The target is a putative RNA polymerase ECF-type sigma factor from Bacteroides.

Target sequence: MNRSIEYESLFNTVYRTYKTTFLRFAFTYVHDYTVAADLTADAFSDFWEKNLLCSEKEAASYILTSIKNKCLNHLKHQRVVDTASISLTEYQKWELHARINQLESCDPTDFFSNEIRQIINETLQSLPARTRQIFIMSRFDGKSYSEIATATNISVKGVEFHISKALKAFRISLKDYFPFLFLFFPFSH

Starting minibinder sequence: SPNMSLEDQIAATLLGFIFKALYDDDKERAKELLEKLGKRVDKISPSYYRLYEKAKLVYRIYFG

Here is the predicted structure of the unmutated complex.
Amino acid sequence: MNRSIEYESLFNTVYRTYKTTFLRFAFTYVHDYTVAADLTADAFSDFWEKNLLCSEKEAASYILTSIKNKCLNHLKHQRVVDTASISLTEYQKWELHARINQLESCDPTDFFSNEIRQIINETLQSLPARTRQIFIMSRFDGKSYSEIATATNISVKGVEFHISKALKAFRISLKDYFPFLFLFFPFSH
Amino acid sequence: SPNMSLEDQIAATLLGFIFKALYDDDKERAKELLEKLGKRVDKISPSYYRLYEKAKLVYRIYFG
């Protein structure tokens, strides 16, 4: 069981880079952190046992596909078990079936769209209220810095300062996520 | 997957380069690529259209 230093480095890089995003993907469908963690860990373990040196993108694609399949198998098993008992309401049975159908037809593109939306909303809510107000006026209401300065009774330099702080927060929160998108999409077909 | 249309393949490729340009803070390239994809949005699947809308949102956040 002799793995190359290069393979160990690849695995560690992929694990560090993708674990959190893949765990969030799994949780979106199984709605249980313990199950999501187990299925995600199993997918990384399966890749480790494959012992095949490949690109970071090829490894990420393999692991994500494995996670999707494991989540689907888990939900289908849950459906069989729960349908045979009285442990779920009719709404819960319908909702589980809907999740299975969504995952079976899932284009990862919608997962990424939802992740970007969630990151943007979380970042907006993390801003101080005045900074958030000023940023919304600039980016969503189309106000000039001069118009914002007048409306909020501060200097144009004050407006610039708030916008700069907001941009820094957004770049930090979004920039860590973007490598998945541009490494994944051009070569995923 | 055999389900992917040619237009969806083009959209996926452009979106990858758009997010790379956004990552690099390259306003001009991101704008150019967004405009190129914008001309094709009536031909792409809804899921790619929704990701394109998010790319435009990130562009607006970064650059106005």
């Amino acid at each position: 069981m002799n793995r190359s230093i290069e393979y160990e480095s690849l695995f560690n890089t992929v694990y560090r880079t993708y674990k959190t995003t893949f765990l969030r993907f799994a949780f979106t469908y199984v709605h249980d952190y313990t199950v999501a963690a187990d299925l995600t860990a199993d997918a990384f373990s399966d890749f480790w046992e494959k012992n095949l040196l490949c690109s970071e993108k090829e490894a990420a694609s393999y692991i994500l596909t494995s996670i999707k399949n494991k989540c689907l198998n888990h939900l289908k098993h849950q459906r069989v078990v729960d349908t045979a008992s009285i442990s779920l309401t009719e709404y819960q049975k319908w909702e589980l079936h809907a999740r299975i159908n969504q995952l079976e037809s899932c284009d990862p593109t919608d997962f990424f769209s939802n992740e970007i939306r969630q990151i943007i909303n979380e970042t907006l809510q993390s801003l101080p209220a005045r900074t958030r107000q000023i940023f919304i006026m600039s980016r969503f209401d189309g106000k000039s810095y001069s118009e914002i300065a007048t409306a909020t009774n501060i200097s144009v330099k004050g407006v610039e300062f708030h916008i700069s702080k907001a941009l820094k927060a957004f770049r930090i929160s979004l920039k860590d996520y973007f490598p998945f998108l541009f490494l994944f999409f051009p070569f995923s077909h | 997957s055999p389900n992917m249309s040619l237009e969806d393949q083009i959209a996926a490729t452009l979106l990858g380069f758009i997010f790379k340009a956004l990552y690099d803070d390259d306003k001009e390239r991101a704008k150019e690529l967004l405009e190129k994809l914008g001309k094709r949005v009536d031909k792409i699947s809804p899921s790619y259209y929704r990701l394109y809308e998010k790319a435009k949102l990130v562009y607006r956040i970064y650059f106005g």

All structures and binding effects described here are computed predictions, not laboratory measurements.

## Design 1

Is the p.Gly16Leu/p.Arg50His/p.Phe63Asp binder better than the start, worse or tied? Far worse, the prediction says. Originally, Arg50 forms a salt bridge with the target's Asp110, while Gly16 and Phe63 only graze the target. Mostly neutral histidine is a poor substitute in a salt bridge, but the variant has no reliable modelled placement, so the cause stays open. The start remains the current lead.

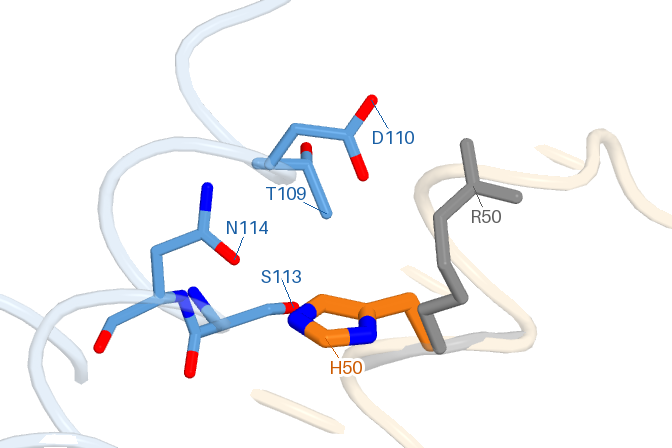
The p.Arg50His change, overlaid on the earlier pose near the target's Asp110, with the old side chain gray, the new one orange and target residues blue. Throughout, dashed lines are the polar contacts of just the one model drawn; the text goes by what most predictions agree on, which may be fewer bonds.

## Design 2

Does p.Gly16Ser/p.Lys54Ile/p.Tyr62Leu weaken binding? No, it strengthens predicted binding, and this design becomes the current lead. In helix 1, Ser16 adds a hydrogen bond to the backbone of the target's Phe182. In helix 3, Ile54 meets the target's Ser113, Ile116 and Arg117 as lysine did, perhaps benefiting from having no positive charge beside that arginine. Leu62 gives up tyrosine's close fit against the target's Arg171, Leu174 and Phe178.

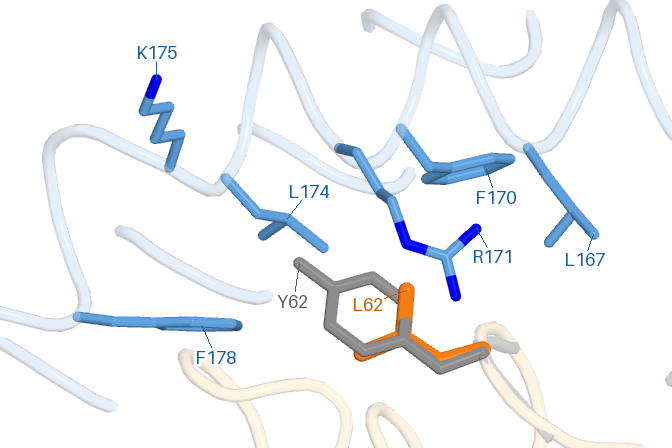
The p.Tyr62Leu change near the target's Arg171, Leu174 and Phe178.

## Design 3

Does p.Asp25Ser/p.Val58Ile/p.Phe63Tyr reduce binding? Yes, in the model it does. Replacing the binder's loop residue Asp25 removes a salt bridge to the target's Arg171, and serine makes no lasting contact. That loss may outweigh Ile58's added contact with the target's Ile116. Tyr63 stays peripheral.

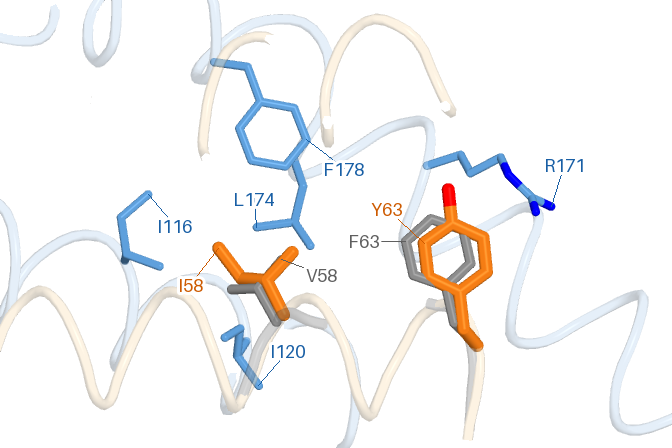
The p.Val58Ile/p.Phe63Tyr changes, with the target's Ile116, Arg171 and Phe178.

## Design 4

What happens to binding with p.Ser47Arg/p.Tyr48Met/p.Arg50Lys? It is predicted to fall. Arg47 adds hydrogen bonds to the target's Thr109 and Phe184 backbone, and Lys50 keeps the salt bridge. Met48, however, loses the contacts that tyrosine's ring made with the target's Thr109 and Phe185, a plausible cost.

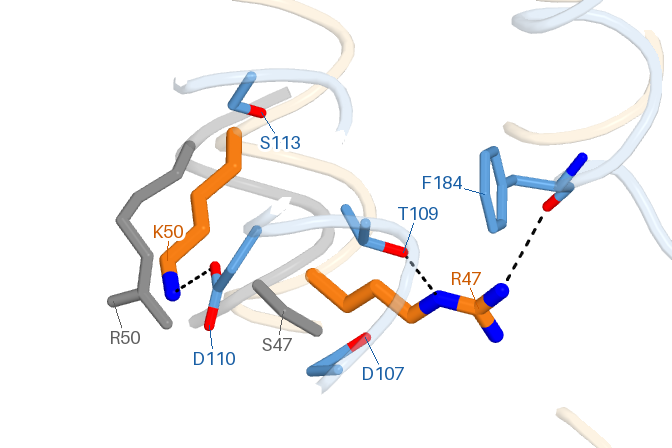
The p.Ser47Arg/p.Arg50Lys changes near the target's Thr109, Asp110 and Phe184.

## Design 5

Is p.Ile54Val/p.Leu57Phe a stronger or weaker binder than the current lead? Weaker, by prediction. Val54 keeps isoleucine's partners, and Phe57 rests on the target's Ile120 and Phe140 as leucine did. The contacts do not explain the decline.

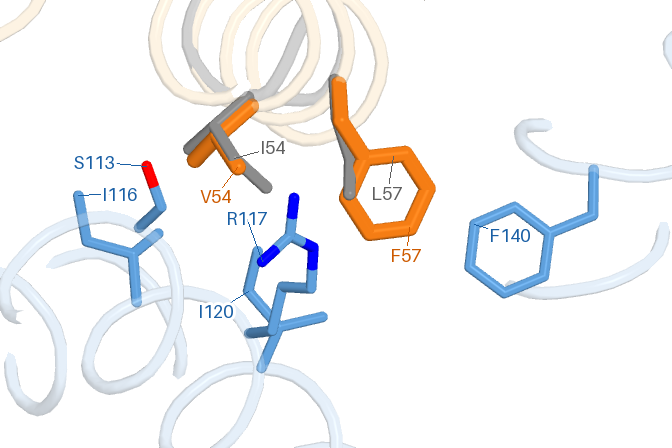
The p.Ile54Val/p.Leu57Phe changes beside the target's Ile116, Ile120 and Phe140.

## Design 6

Is p.Asp25Pro/p.Ser47Asp/p.Phe63Glu better, worse or tied? Its computed result is far worse, and the model cannot place it with confidence. Proline cannot keep the binder's salt bridge to the target's Arg171. Position 47, previously against the target's Thr109, brings a negative charge near the target's Asp107 and Asp110. Either could hurt, as could losing the binder's Phe63 ring.

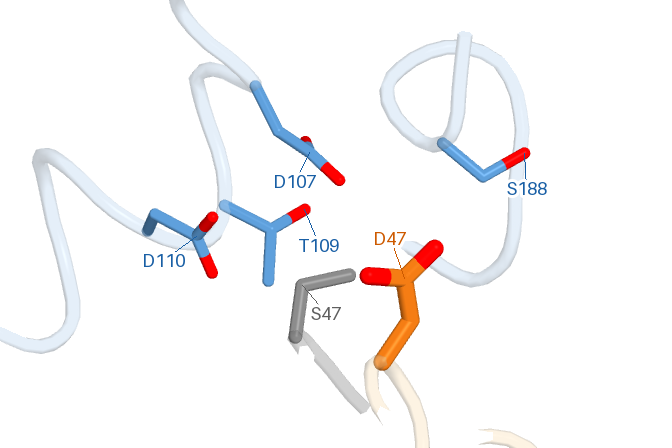
The p.Ser47Asp change near the target's Asp107, Thr109 and Asp110.

## Design 7

Does p.Tyr48Ile/p.Leu62Val/p.Gly64Asp weaken binding? Yes, the predicted loss is large. Ile48 only skims the target's Thr109 and Phe185, and the binder's Ser16 loses its hydrogen bond. Val62 gains a backbone hydrogen bond to the target's Arg171, while Asp64 stays marginal. Again, a setback accompanies removal of the ring at 48.

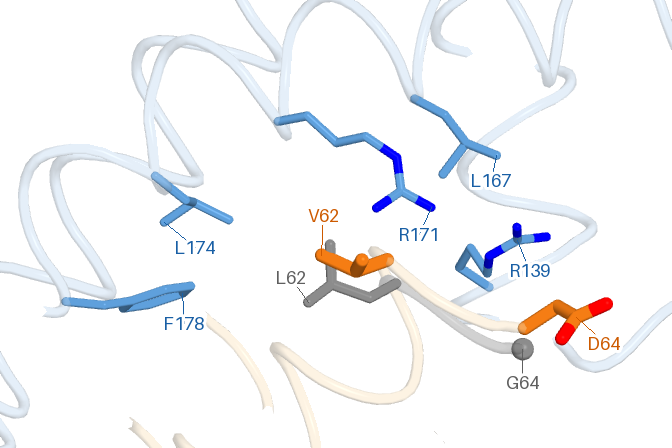
The p.Leu62Val/p.Gly64Asp changes near the target's Arg139 and Arg171.

## Design 8

Does p.Met4Thr/p.Phe19Trp/p.Leu57Ile reduce binding? No, predicted binding holds, and the current lead stays. The larger Trp19 keeps the target's Ile116, Phe178 and Leu181 and also reaches Phe182 and Phe185. Meanwhile, Thr4 loosens its contact with the target's His189, and Ile57 loses the target's Ile120. Gains and losses may cancel.

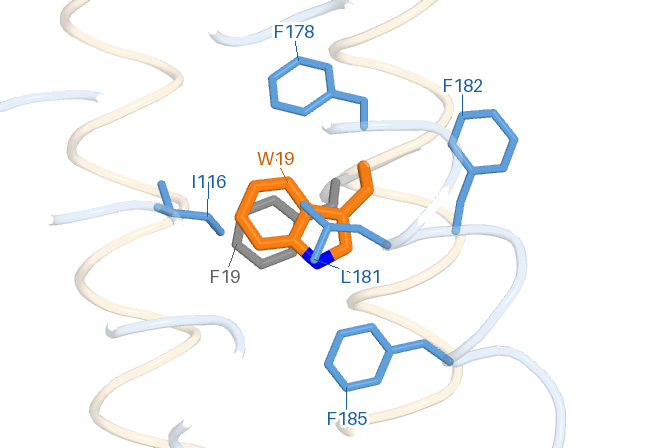
The p.Phe19Trp change among the target's Phe178, Leu181, Phe182 and Phe185.

## Design 9

What happens to binding with p.Ser16Gly/p.Phe17Glu/p.Arg60Lys? It is expected to rise, making this design the current lead. Phe17 had no stable partner, whereas Glu17 lies against the target's Phe187 and hydrogen bonds to Ser188. This hold on the target's tail may offset the hydrogen bond lost at 16. Lys60 preserves arginine's contacts with the target's Arg139.

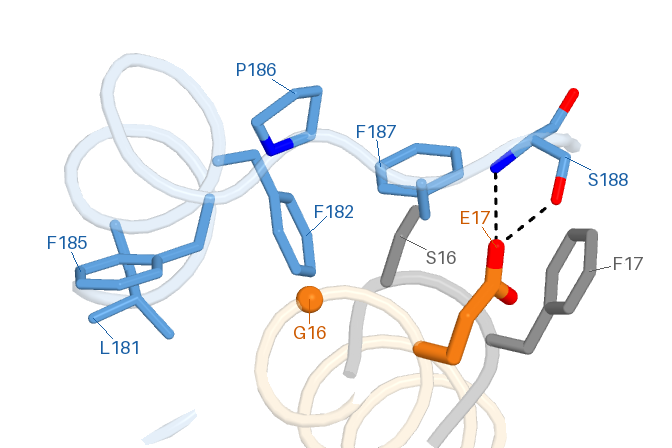
The p.Ser16Gly/p.Phe17Glu changes beside the target's Phe182, Phe187 and Ser188.

## Design 10

Is p.Phe19Ile/p.Ile54Ala/p.Leu62Val stronger or weaker than the current lead? Neither: predicted binding is about equal, so the changes are not kept. Ile19 trades the target's Ile116 for Phe182 and Phe185, suggesting that this oily patch accepts different hydrophobic shapes. Ala54 no longer reaches the target's Arg117, and Val62 touches as lightly as leucine did.

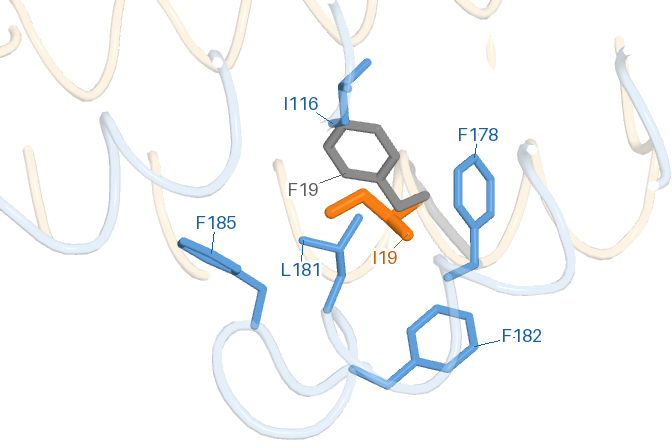
The p.Phe19Ile change near the target's Ile116, Phe178, Phe182 and Phe185.

## Design 11

Is p.Leu22Ala/p.Ile61Ala better, worse or tied? It is modelled as far worse. Ile61 nestles among the target's Ile120, Phe135 and Phe170 and makes a backbone hydrogen bond to Arg139. Alanine retains only Phe170. Since Ala22 actually improves contact with the target's Phe178, the underfilled pocket at 61 is the likelier cause, though the binder's Glu17 also loses its hydrogen bonds.

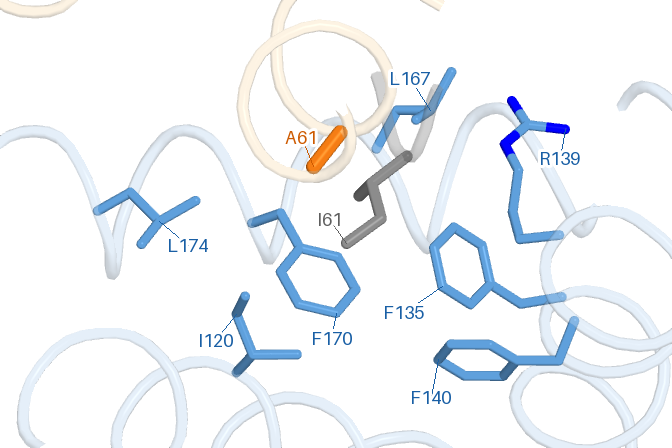
The p.Ile61Ala change among the target's Ile120, Phe135, Arg139 and Phe170.

## Design 12

Does p.Thr13Arg/p.Asp25Gln weaken binding? No, predicted binding looks unaffected, and the current lead stands. Position 13 merely brushes the target's Pro186 either way. Gln25 replaces salt bridges to the target's Arg171 and Lys175 with a hydrogen bond and close contact to Arg171. A neutral polar group may suffice if it reaches that arginine.

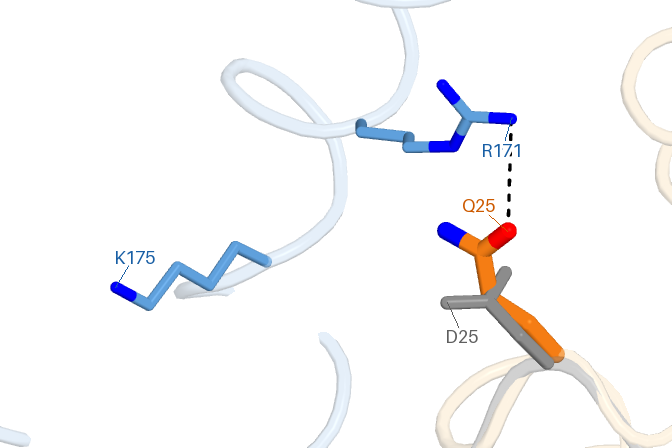
The p.Asp25Gln change beside the target's Arg171 and Lys175.

## Design 13

Does p.Tyr48Phe/p.Ile54Asp reduce binding? Yes, according to the prediction. Phe48 keeps the target's Phe185 but, lacking a hydroxyl, loses tyrosine's hydrogen bond to the target's Asp107. Asp54 gains a hydrogen bond to the target's Ser113 and a salt bridge to Arg117. Those may not repay the cost of shedding water from a charge beside the target's hydrophobic Ile116.

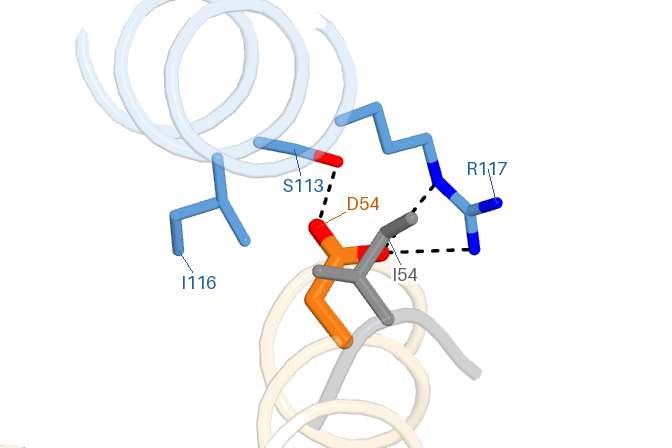
The p.Ile54Asp change against the target's Ser113, Ile116 and Arg117.

## Design 14

What happens with p.Phe19Met/p.Asp25Phe/p.Phe63Lys? Predicted binding drops sharply. Met19 shifts from the target's Ile116 and Phe178 toward Phe182 and Phe185. Phe25 leans on the target's Arg171 but offers no polar partner, while Lys63 gains contact with the target's Arg139. The binder's Glu17 also loses part of its hold, leaving several possible causes.

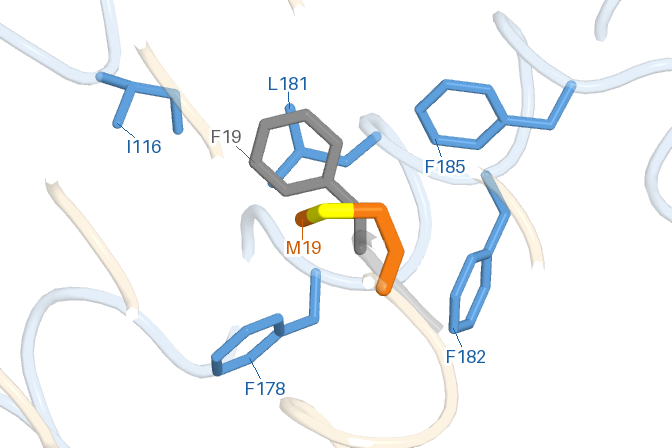
The p.Phe19Met change among the target's Ile116, Phe178, Phe182 and Phe185.

## Design 15

Is p.Ser47Arg/p.Arg50Lys stronger or weaker than the current lead? Neither, the model suggests, so it is set aside. Arg47 adds a salt bridge to the target's Asp107 as the binder's Tyr48 loses packing there, and Lys50 still pairs with the target's Asp110. This points to Met48 as the problem in design 4, although that design had a different parent.

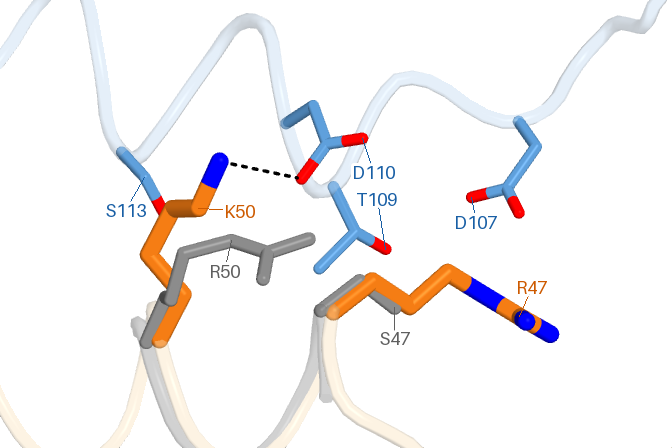
The p.Ser47Arg/p.Arg50Lys changes near the target's Asp107 and Asp110.

## Design 16

Is p.Glu17Phe/p.Tyr48Met/p.Ile54Gln better, worse or tied? Worse, as computed. Phe17 abandons the target's Phe187 and Ser188, Met48 keeps the target's Phe185 but loses Asp107, and Gln54 loses the target's Arg117. Each position gives something up, so the blame cannot be assigned.

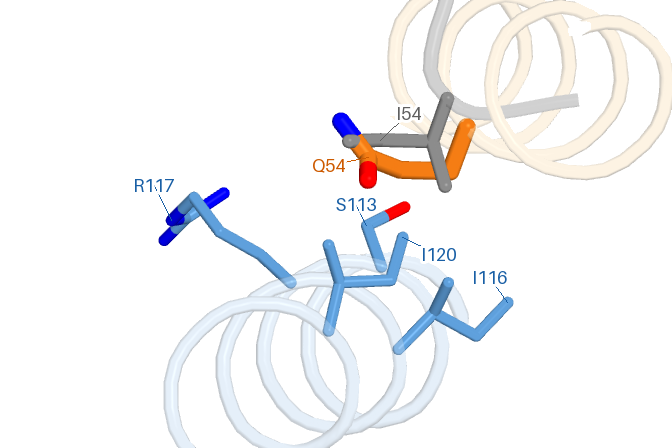
The p.Ile54Gln change near the target's Ser113, Ile116 and Arg117.

## Design 17

Does p.Gly16Leu/p.Tyr48Phe weaken binding? No, it improves predicted binding, and this design becomes the current lead. Leu16 presses against the target's Phe182 and Phe185, which glycine only grazed. Phe48 trades the target's Asp107 for Thr109 and His189 while keeping Phe185. The binder's Ser1, Met4 and Leu15 also gain contacts, so broader packing may outweigh Glu17's lost hydrogen bonds. Both changes appeared in designs 1 and 13 respectively, where their companions may have masked a benefit.

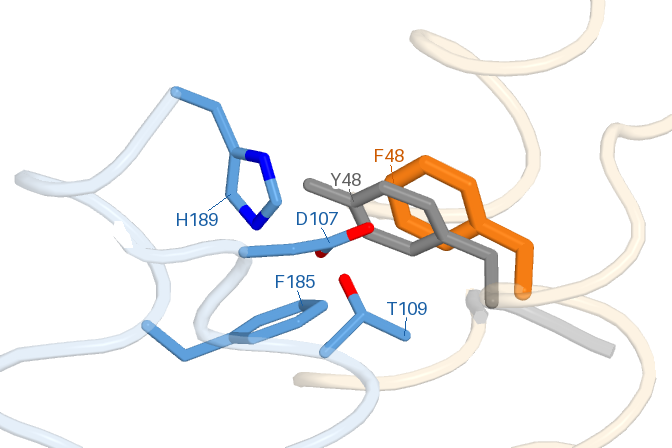
The p.Tyr48Phe change among the target's Asp107, Thr109, Phe185 and His189.

## What the predictions favor

Design 17 is best overall, with a confidently modelled interface and far better predicted binding than the start. It carries p.Gly16Leu/p.Phe17Glu/p.Tyr48Phe/p.Lys54Ile/p.Arg60Lys/p.Tyr62Leu.

Final sequence: SPNMSLEDQIAATLLLEIFKALYDDDKERAKELLEKLGKRVDKISPSFYRLYEIAKLVYKILFG

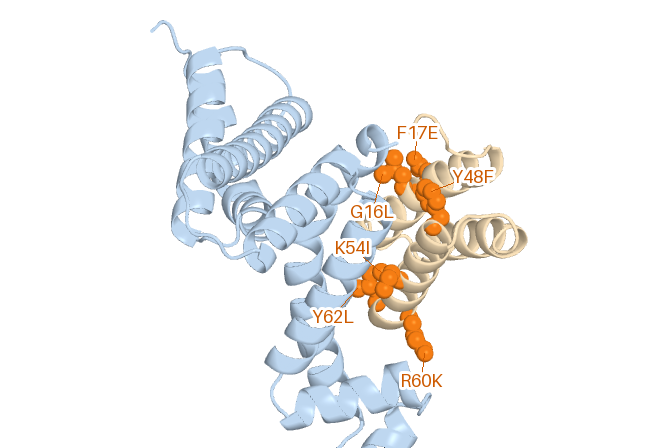
The final complex, with the target pale blue, the binder pale orange and side chains that differ from the start as orange spheres.

The predictions favor hydrophobic coverage by two binder helices. In helix 1, Leu15, Leu16, Phe19 and Tyr23 cover the target's Phe178, Leu181, Phe182 and Phe185, with some freedom of shape at 19. Helix 3 does best with an aromatic ring at 48, Leu51 against the target's Phe112, Ile54 beside the target's Ile116, and Leu57 and a pocket-filling Ile61 around the target's Ile120.

At the edges, they favor aspartate or glutamine at binder position 25 facing the target's Arg171, and a positive residue at 50 facing the target's Asp110. Changes to avoid include removing the ring at 48, shrinking Ile61, putting aspartate or glutamine at 54, and replacing Phe63. Each appeared only in designs predicted to bind worse, though always alongside other changes.